# Side-chain changes in a minibinder against an archaeal CopG/Arc/MetJ regulator

The binder covered a broad surface of its target, an archaeal transcriptional regulator of the CopG/Arc/MetJ family. That surface ran from a hydrophobic helix face in the N-terminal half, across acidic and aromatic side chains, to the C-terminal tail.

Target sequence: MGSKIPATEFEQIQRLVEAGVYLNTSDFVRDAIRDKLASIKVIKYRDVDYNTAKKEVSGYFQSRGEAYPSDASEDLELDYDLVAEITEELRREGRLEVI

Starting binder, 94 residues: SDNSPAAQLANAAHQYLVSFAEKLKADPGYEVSDKDEDEVLLLALIHAANDKVALSFIRDQLEAAKTKKERKEAIREIAKILALEPAFRVPGDQ

Folding the sequences together gives this model.
């Protein structure tokens, strides 16, 4: 299956490419992503070691029940990639399961 | 089980990222194409829609990439990490 941008939005992208505003659809997508990402506020995370972070993440899910790794990252103020790797490790250990 | 169109699109985007991450793992020499970049970034944005920490992670990876080679590596990392974003819970019988 190819990309499924809604037809109206796809037509608008095509018109911009045809008018020479963008060299191709890829340029438009890259610009849109850059603009979206530039609007995100800088997030400050705590500098904690892996074992401390793992204990906090484990406790988060025990108290919260179900959540995404990004919820834990935001609430605990821990780096997103660190939390994502921790939750995957906890899943491999049988201490978390995918919903 | 959220069957809304937005949830279905986010799940499809997630499944694409999982599949791409598995391809990278199975073939360490795979060269990320410009098309791969576009698809991964678009689907990562769709998957991470309204998720500020995931979006911030994507931005930080792209901003740290100063060369085309570094940008390709950023795409690999983005796909790998976002593939790890399903919902989790503590097992009920545990």
């Amino acid at each position: 299956m190819g990309s499924k941008i809604p037809a109206t939005e796809f037509e608008q992208i095509q018109r911009l490419v045809e008018a020479g505003v963008y060299l191709n659809t890829s340029d438009f997508v890259r610009d849109a992503i850059r603009d979206k990402l530039a609007s995100i506020k800088v997030i400050k995370y705590r500098d904690v070691d892996y074992n401390t972070a793992k204990k906090e993440v484990s406790g988060y899910f025990q108290s919260r029940g179900e959540a995404y790794p990004s919820d834990a990252s935001e609430d605990l103020e821990l780096d997103y990639d660190l939390v994502a790797e921790i939750t995957e490790e906890l899943r491999r250990e049988g201490r978390l399961e995918v919903i | 089980s959220d069957n809304s169109p937005a949830a279905q699109l986010a799940n499809a985007a997630h499944q694409y990222l999982v599949s791409f991450a598995e391809k990278l793992k199975a073939d360490p020499g795979y060269e990320v194409s410009d098309k791969d970049e576009d698809e991964v970034l678009l689907l990562a944005l769709i998957h991470a829609a309204n998720d500020k920490v995931a979006l911030s992670f994507i931005r930080d990876q792209l901003e740290a990439a100063k060369t085309k080679k570094e940008r390709k590596e950023a795409i690999r990392e983005i796909a790998k990490i976002l593939a790890l974003e399903p919902a989790f819970r503590v097992p009920g019988d545990q």

The binder's second and third helices lay against target I33 and L37, and its third and fourth against target Y80. Its closing loop ran alongside target E97 to I99. All structures were computed, and each effect on binding reflects a prediction model's assessment of the interface rather than a measurement. Every round changed the working design, the best binder up to that point.

## Round 1: E85->N

With E85->N, the binder was predicted to bind more tightly, and this became the working design. The glutamate had lain against target Y68 and P69 and hydrogen-bonded to S70 and Y80. Asparagine kept the bonds to Y80 and the S70 backbone. A shorter, neutral partner may have suited this acidic region better.

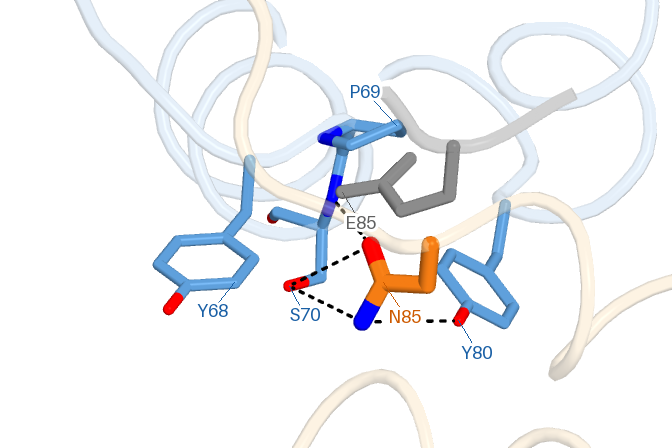
E85->N near target Y68, P69, S70 and Y80, with the old side chain gray, the new one orange and target residues blue. Throughout, dashed lines are the polar contacts of just the one model drawn; a bond that most other predictions lack is treated as absent in the text.

## Round 2: S56->M/R59->M/I81->R

S56->M/R59->M/I81->R came out far behind in the prediction. Binder S56 had touched target I43, binder R59 had hydrogen-bonded to the target backbone at I40 and K41, and binder I81 had rested on target Y80 and D81. The variant could not be placed reliably, leaving the responsible change unknown.

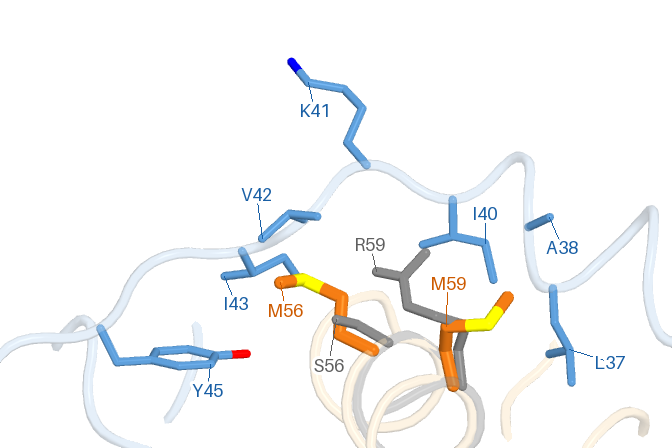
R59->M and S56->M laid onto the earlier pose, near target L37, I40, K41 and I43.

## Round 3: D38->F/N85->E/R89->F

Much weaker binding was predicted for D38->F/N85->E/R89->F. Binder D38 had no stable contact, and N85->E undid the first gain. Binder R89 had formed a salt bridge with target E97, which phenylalanine cannot make. Either loss could have mattered, but no dependable complex emerged to show it.

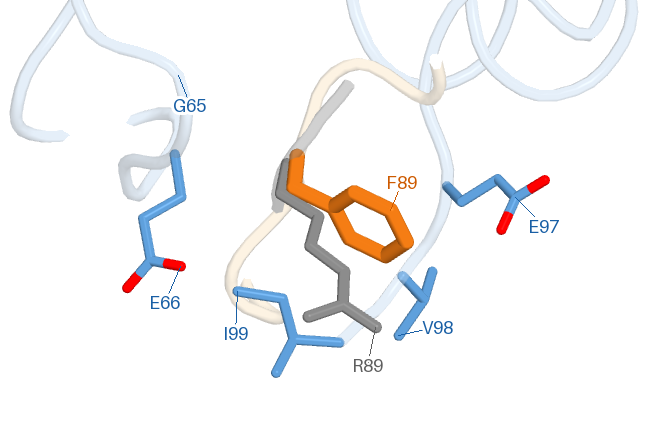
R89->F beside target E66, E97 and I99.

## Round 4: L42->E/I58->R/A87->L

The L42->E/I58->R/A87->L variant was predicted to bind far more weakly. Binder L42 had lacked a steady partner, while I58 had met target L37, and binder A87 had met target Y68 and I99. Charge beside the hydrophobic L37 was a plausible cost, although the new arrangement was uncertain and no change was isolated.

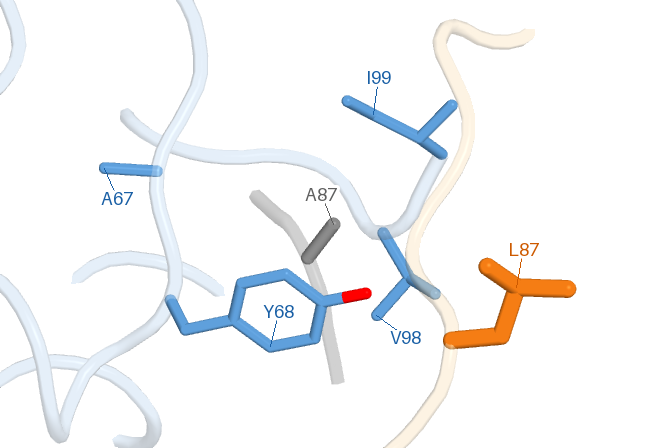
A87->L laid onto the earlier pose, near target Y68 and I99.

## Round 5: A87->K

A87->K came out ahead in the prediction and was carried forward. Like alanine, lysine touched target Y68 and shared a backbone hydrogen bond with target I99. It also reached target A67 and formed a salt bridge with E66. That pairing probably explained the gain, even as binder K80 lost its bridge to target E85.

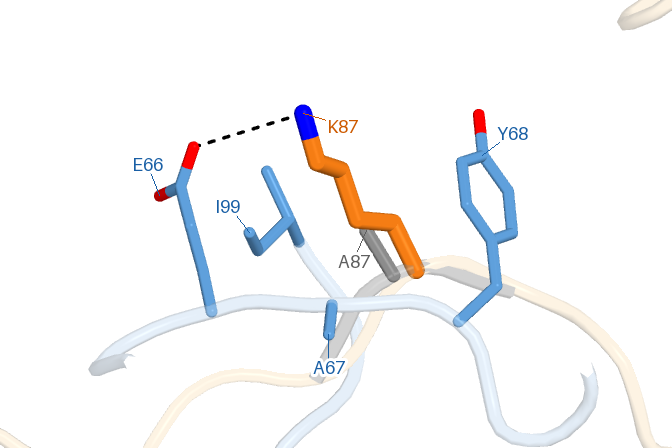
A87->K among target E66, A67, Y68 and I99.

## Round 6: K52->M/R59->Y/K87->I

The prediction put K52->M/R59->Y/K87->I far behind. The lysines' salt bridges to target E74 and E66 disappeared, as did the arginine's hydrogen bond to the target I40 backbone. The binder shifted, bringing its M52 to target K36 and I40, and its Y59 to target R30, I33 and R34. The lost polar contacts may together have held it in register.

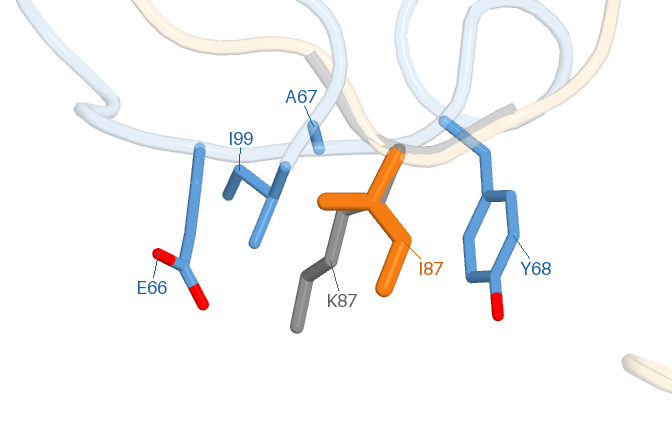
K87->I near target E66, Y68 and I99, with the old binder laid onto the new pose.

## Round 7: F88->L

F88->L was predicted to bind more tightly and entered the working design. Leucine retained the contacts with target F61, P69, T87 and V98 and the backbone bond to A67, while giving up R91, L96 and E97. A compact side chain apparently fitted this largely hydrophobic pocket better, despite touching less of it.

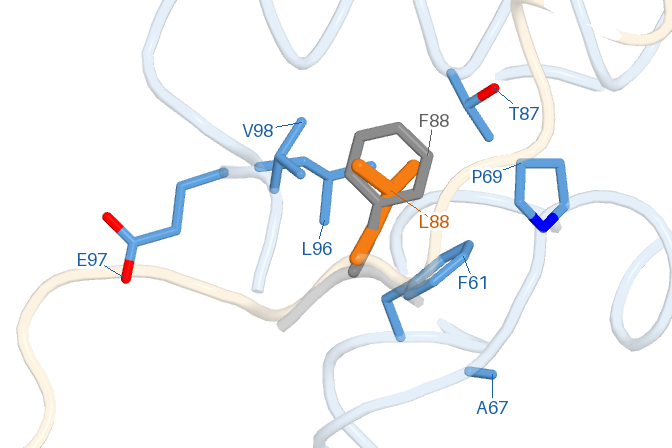
F88->L among target F61, P69, T87 and V98.

## Round 8: L42->Q

L42->Q left predicted binding about the same and was not kept. The side chain traded contact with target V17 for T25, suggesting that this position could accommodate a neutral polar residue.

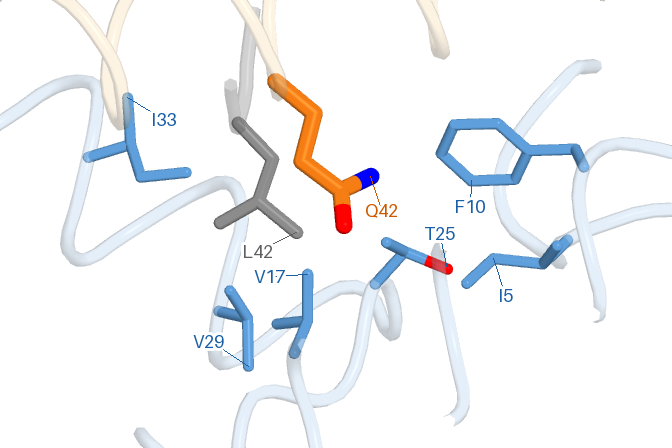
L42->Q near target V17, T25 and V29.

## Round 9: L43->Q

L43->Q came out level in the prediction, so leucine stayed. It had only grazed target V17, and glutamine found no lasting partner, so there was probably little to lose.

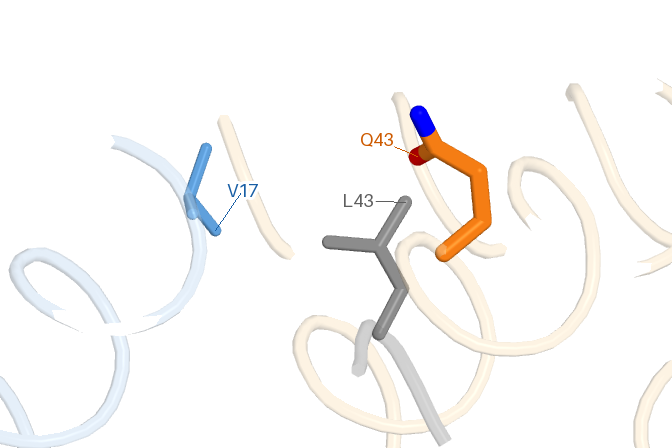
L43->Q beside target V17.

## Round 10: L42->Q/K80->H/D93->S

Tighter binding was predicted for L42->Q/K80->H/D93->S, and all three changes were carried forward. Binder position 42 moved from target V17 to L23 and V29. Where their predecessors had no stable contact, binder H80 hydrogen-bonded to target E85 and binder S93 brushed target G65. Binder D38 also settled against target T25. L42->Q alone had been neutral, so the gain presumably involved the other changes or the combination.

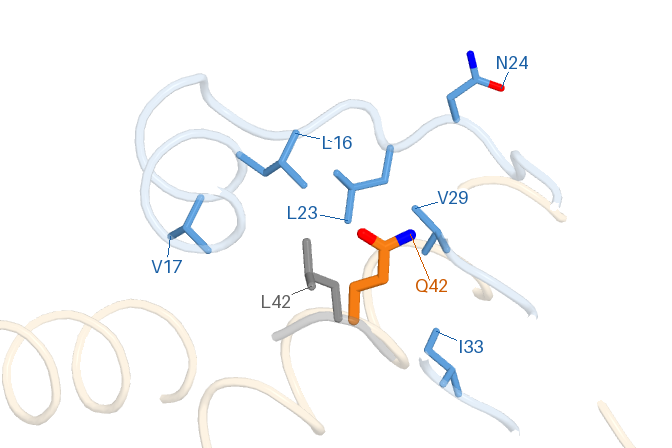
L42->Q near target V17, L23 and V29.

## Round 11: D38->Q

D38->Q made no clear difference to the prediction and was set aside. Contact with target T25 gave way to glancing contacts with V21 and S26, and binder Q42 left target L23. These contacts seemed to carry little weight.

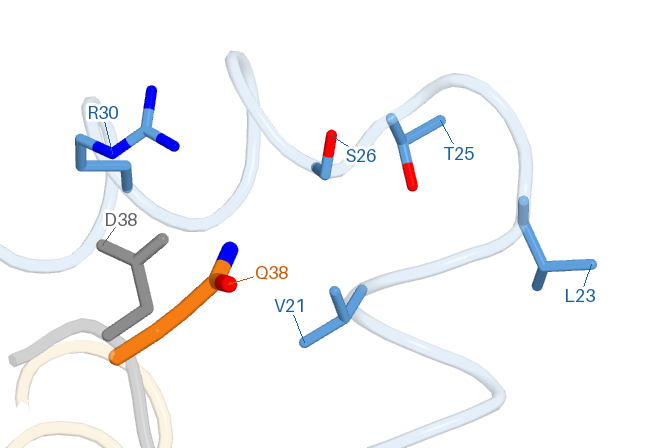
D38->Q near target V21, T25 and S26.

## Round 12: A12->G

With A12->G, predicted binding was essentially unchanged, and the working design stood. Neither residue at this position in the binder's first helix engaged the target consistently.

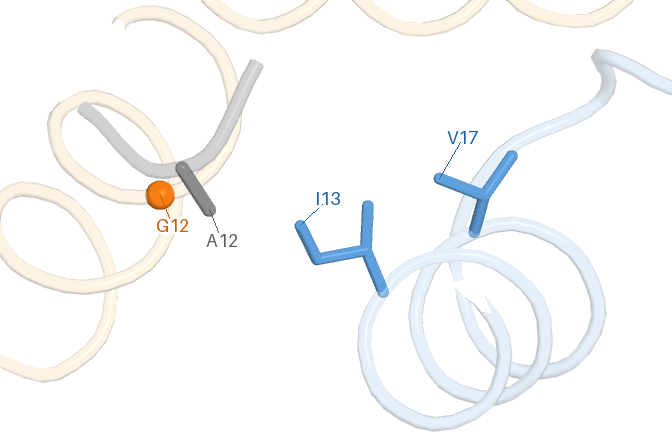
A12->G with target I13 and V17.

## Round 13: L84->F

L84->F was predicted to bind much more weakly. Both side chains lay against target A84, E85 and E88, so the contacts did not explain the drop. The rigid ring may have fitted this helix surface less well than leucine.

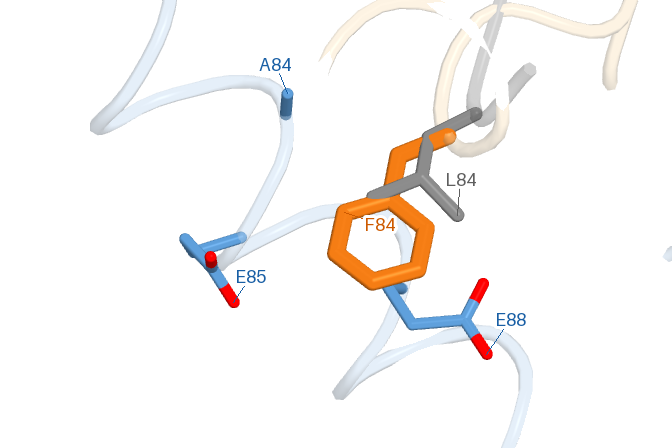
L84->F against target A84, E85 and E88.

## Round 14: S93->Y

S93->Y roughly tied with the working design in the prediction and was not adopted. Tyrosine leaned on target G65 and E66, where serine had only skimmed G65, while binder D38 lost target T25. More contact near the binder's end brought no net benefit.

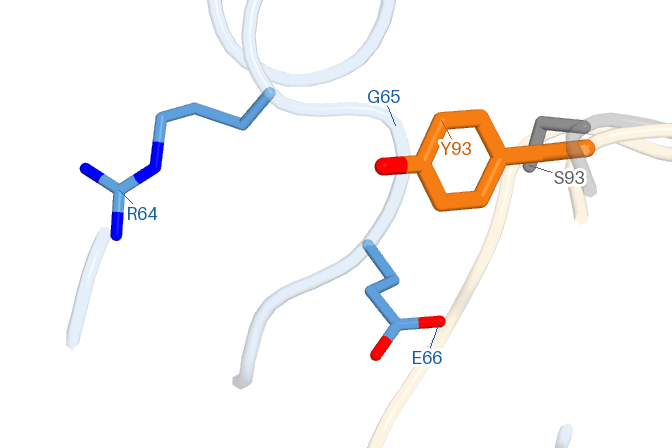
S93->Y beside target R64, G65 and E66.

## Round 15: D38->R/Q42->M/H80->E

D38->R/Q42->M/H80->E fell far behind in the prediction. The replaced residues had contacted target T25, L23, V29 and E85, and the variant had no trustworthy placement. Glutamate at binder position 80 might have been repelled by target E85, but it was not tested alone.

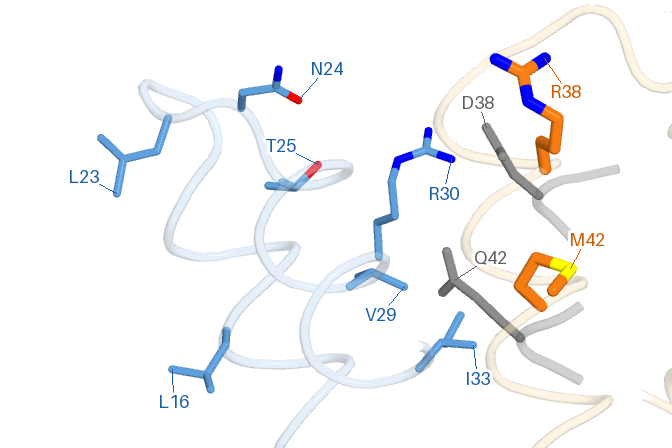
Q42->M and D38->R near target L23, T25, V29 and R30.

## Round 16: P5->V

Predicted binding held about level with P5->V, and proline was retained. Neither residue made steady contact with the target. Binder R71 came near the like-charged target R30, without evident cost.

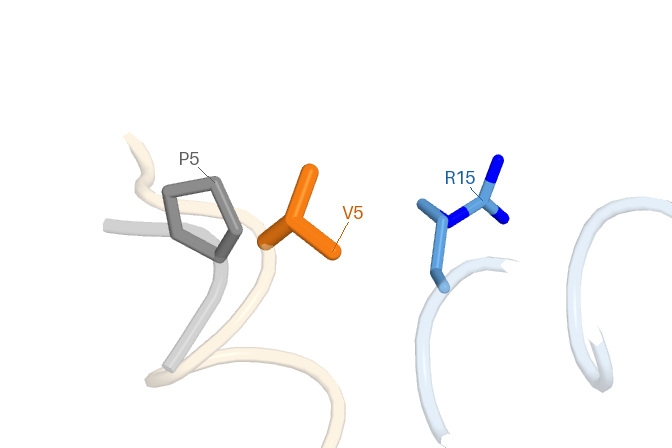
P5->V with target R15.

## Round 17: L88->W

L88->W was predicted to bind far more weakly. Tryptophan kept leucine's contacts and reached target R91, L96 and E97, as phenylalanine had, while binder N85 lost a hydrogen bond to target S70. Both aromatic residues thus trailed leucine, suggesting that extra bulk seated the loop less well.

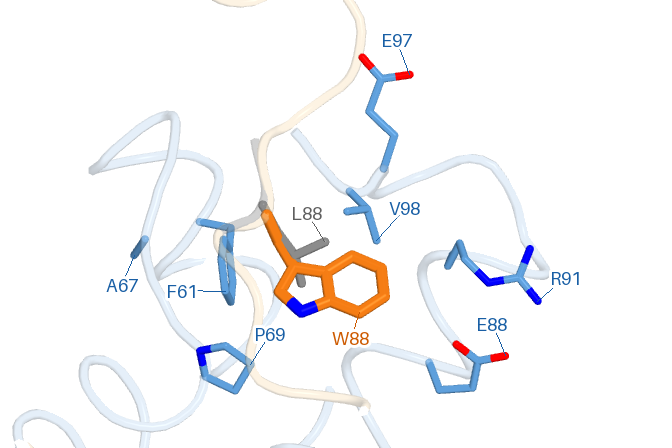
L88->W among target F61, P69, R91 and V98.

## The resulting design

The best design was that of round 10, carrying L42->Q/K80->H/E85->N/A87->K/F88->L/D93->S. It came out far ahead of the start in the prediction, with a confidently modelled interface.

Final sequence: SDNSPAAQLANAAHQYLVSFAEKLKADPGYEVSDKDEDEVLQLALIHAANDKVALSFIRDQLEAAKTKKERKEAIREIAHILALNPKLRVPGSQ

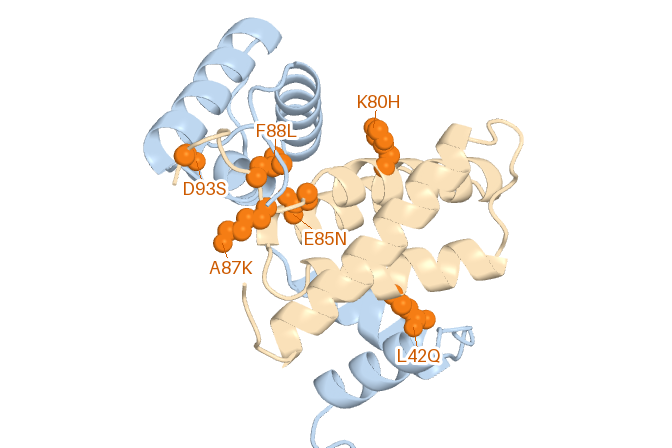
The whole final complex, with the target pale blue, the binder pale orange and side chains that differ from the start as orange spheres.

## What the target wants from a binder

The clearest preferences lay at binder positions 84 to 88. The predictions favored leucine at 84 against the target helix, asparagine at 85 to hydrogen-bond with target S70 and Y80, lysine at 87 opposite target E66, and leucine at 88 in the pocket around target F61 and V98. Backbone hydrogen bonds tied the binder's loop to target G65, A67, E97 and I99.

Other preferences were less certain because they rested on grouped changes. The favored design kept binder K52 and R89 paired with target E74 and E97, binder R59 and H80 hydrogen-bonded to target I40 and E85, and hydrophobic binder I58 and I81 against target L37 and Y80. Single changes at binder positions 5, 12, 38, 42, 43 and 93 mattered little.

The predictions argued against aromatic bulk at binder positions 84 and 88 and, more tentatively, against removing the basic anchors, putting charge into hydrophobic contacts or placing acidic side chains opposite the target's own.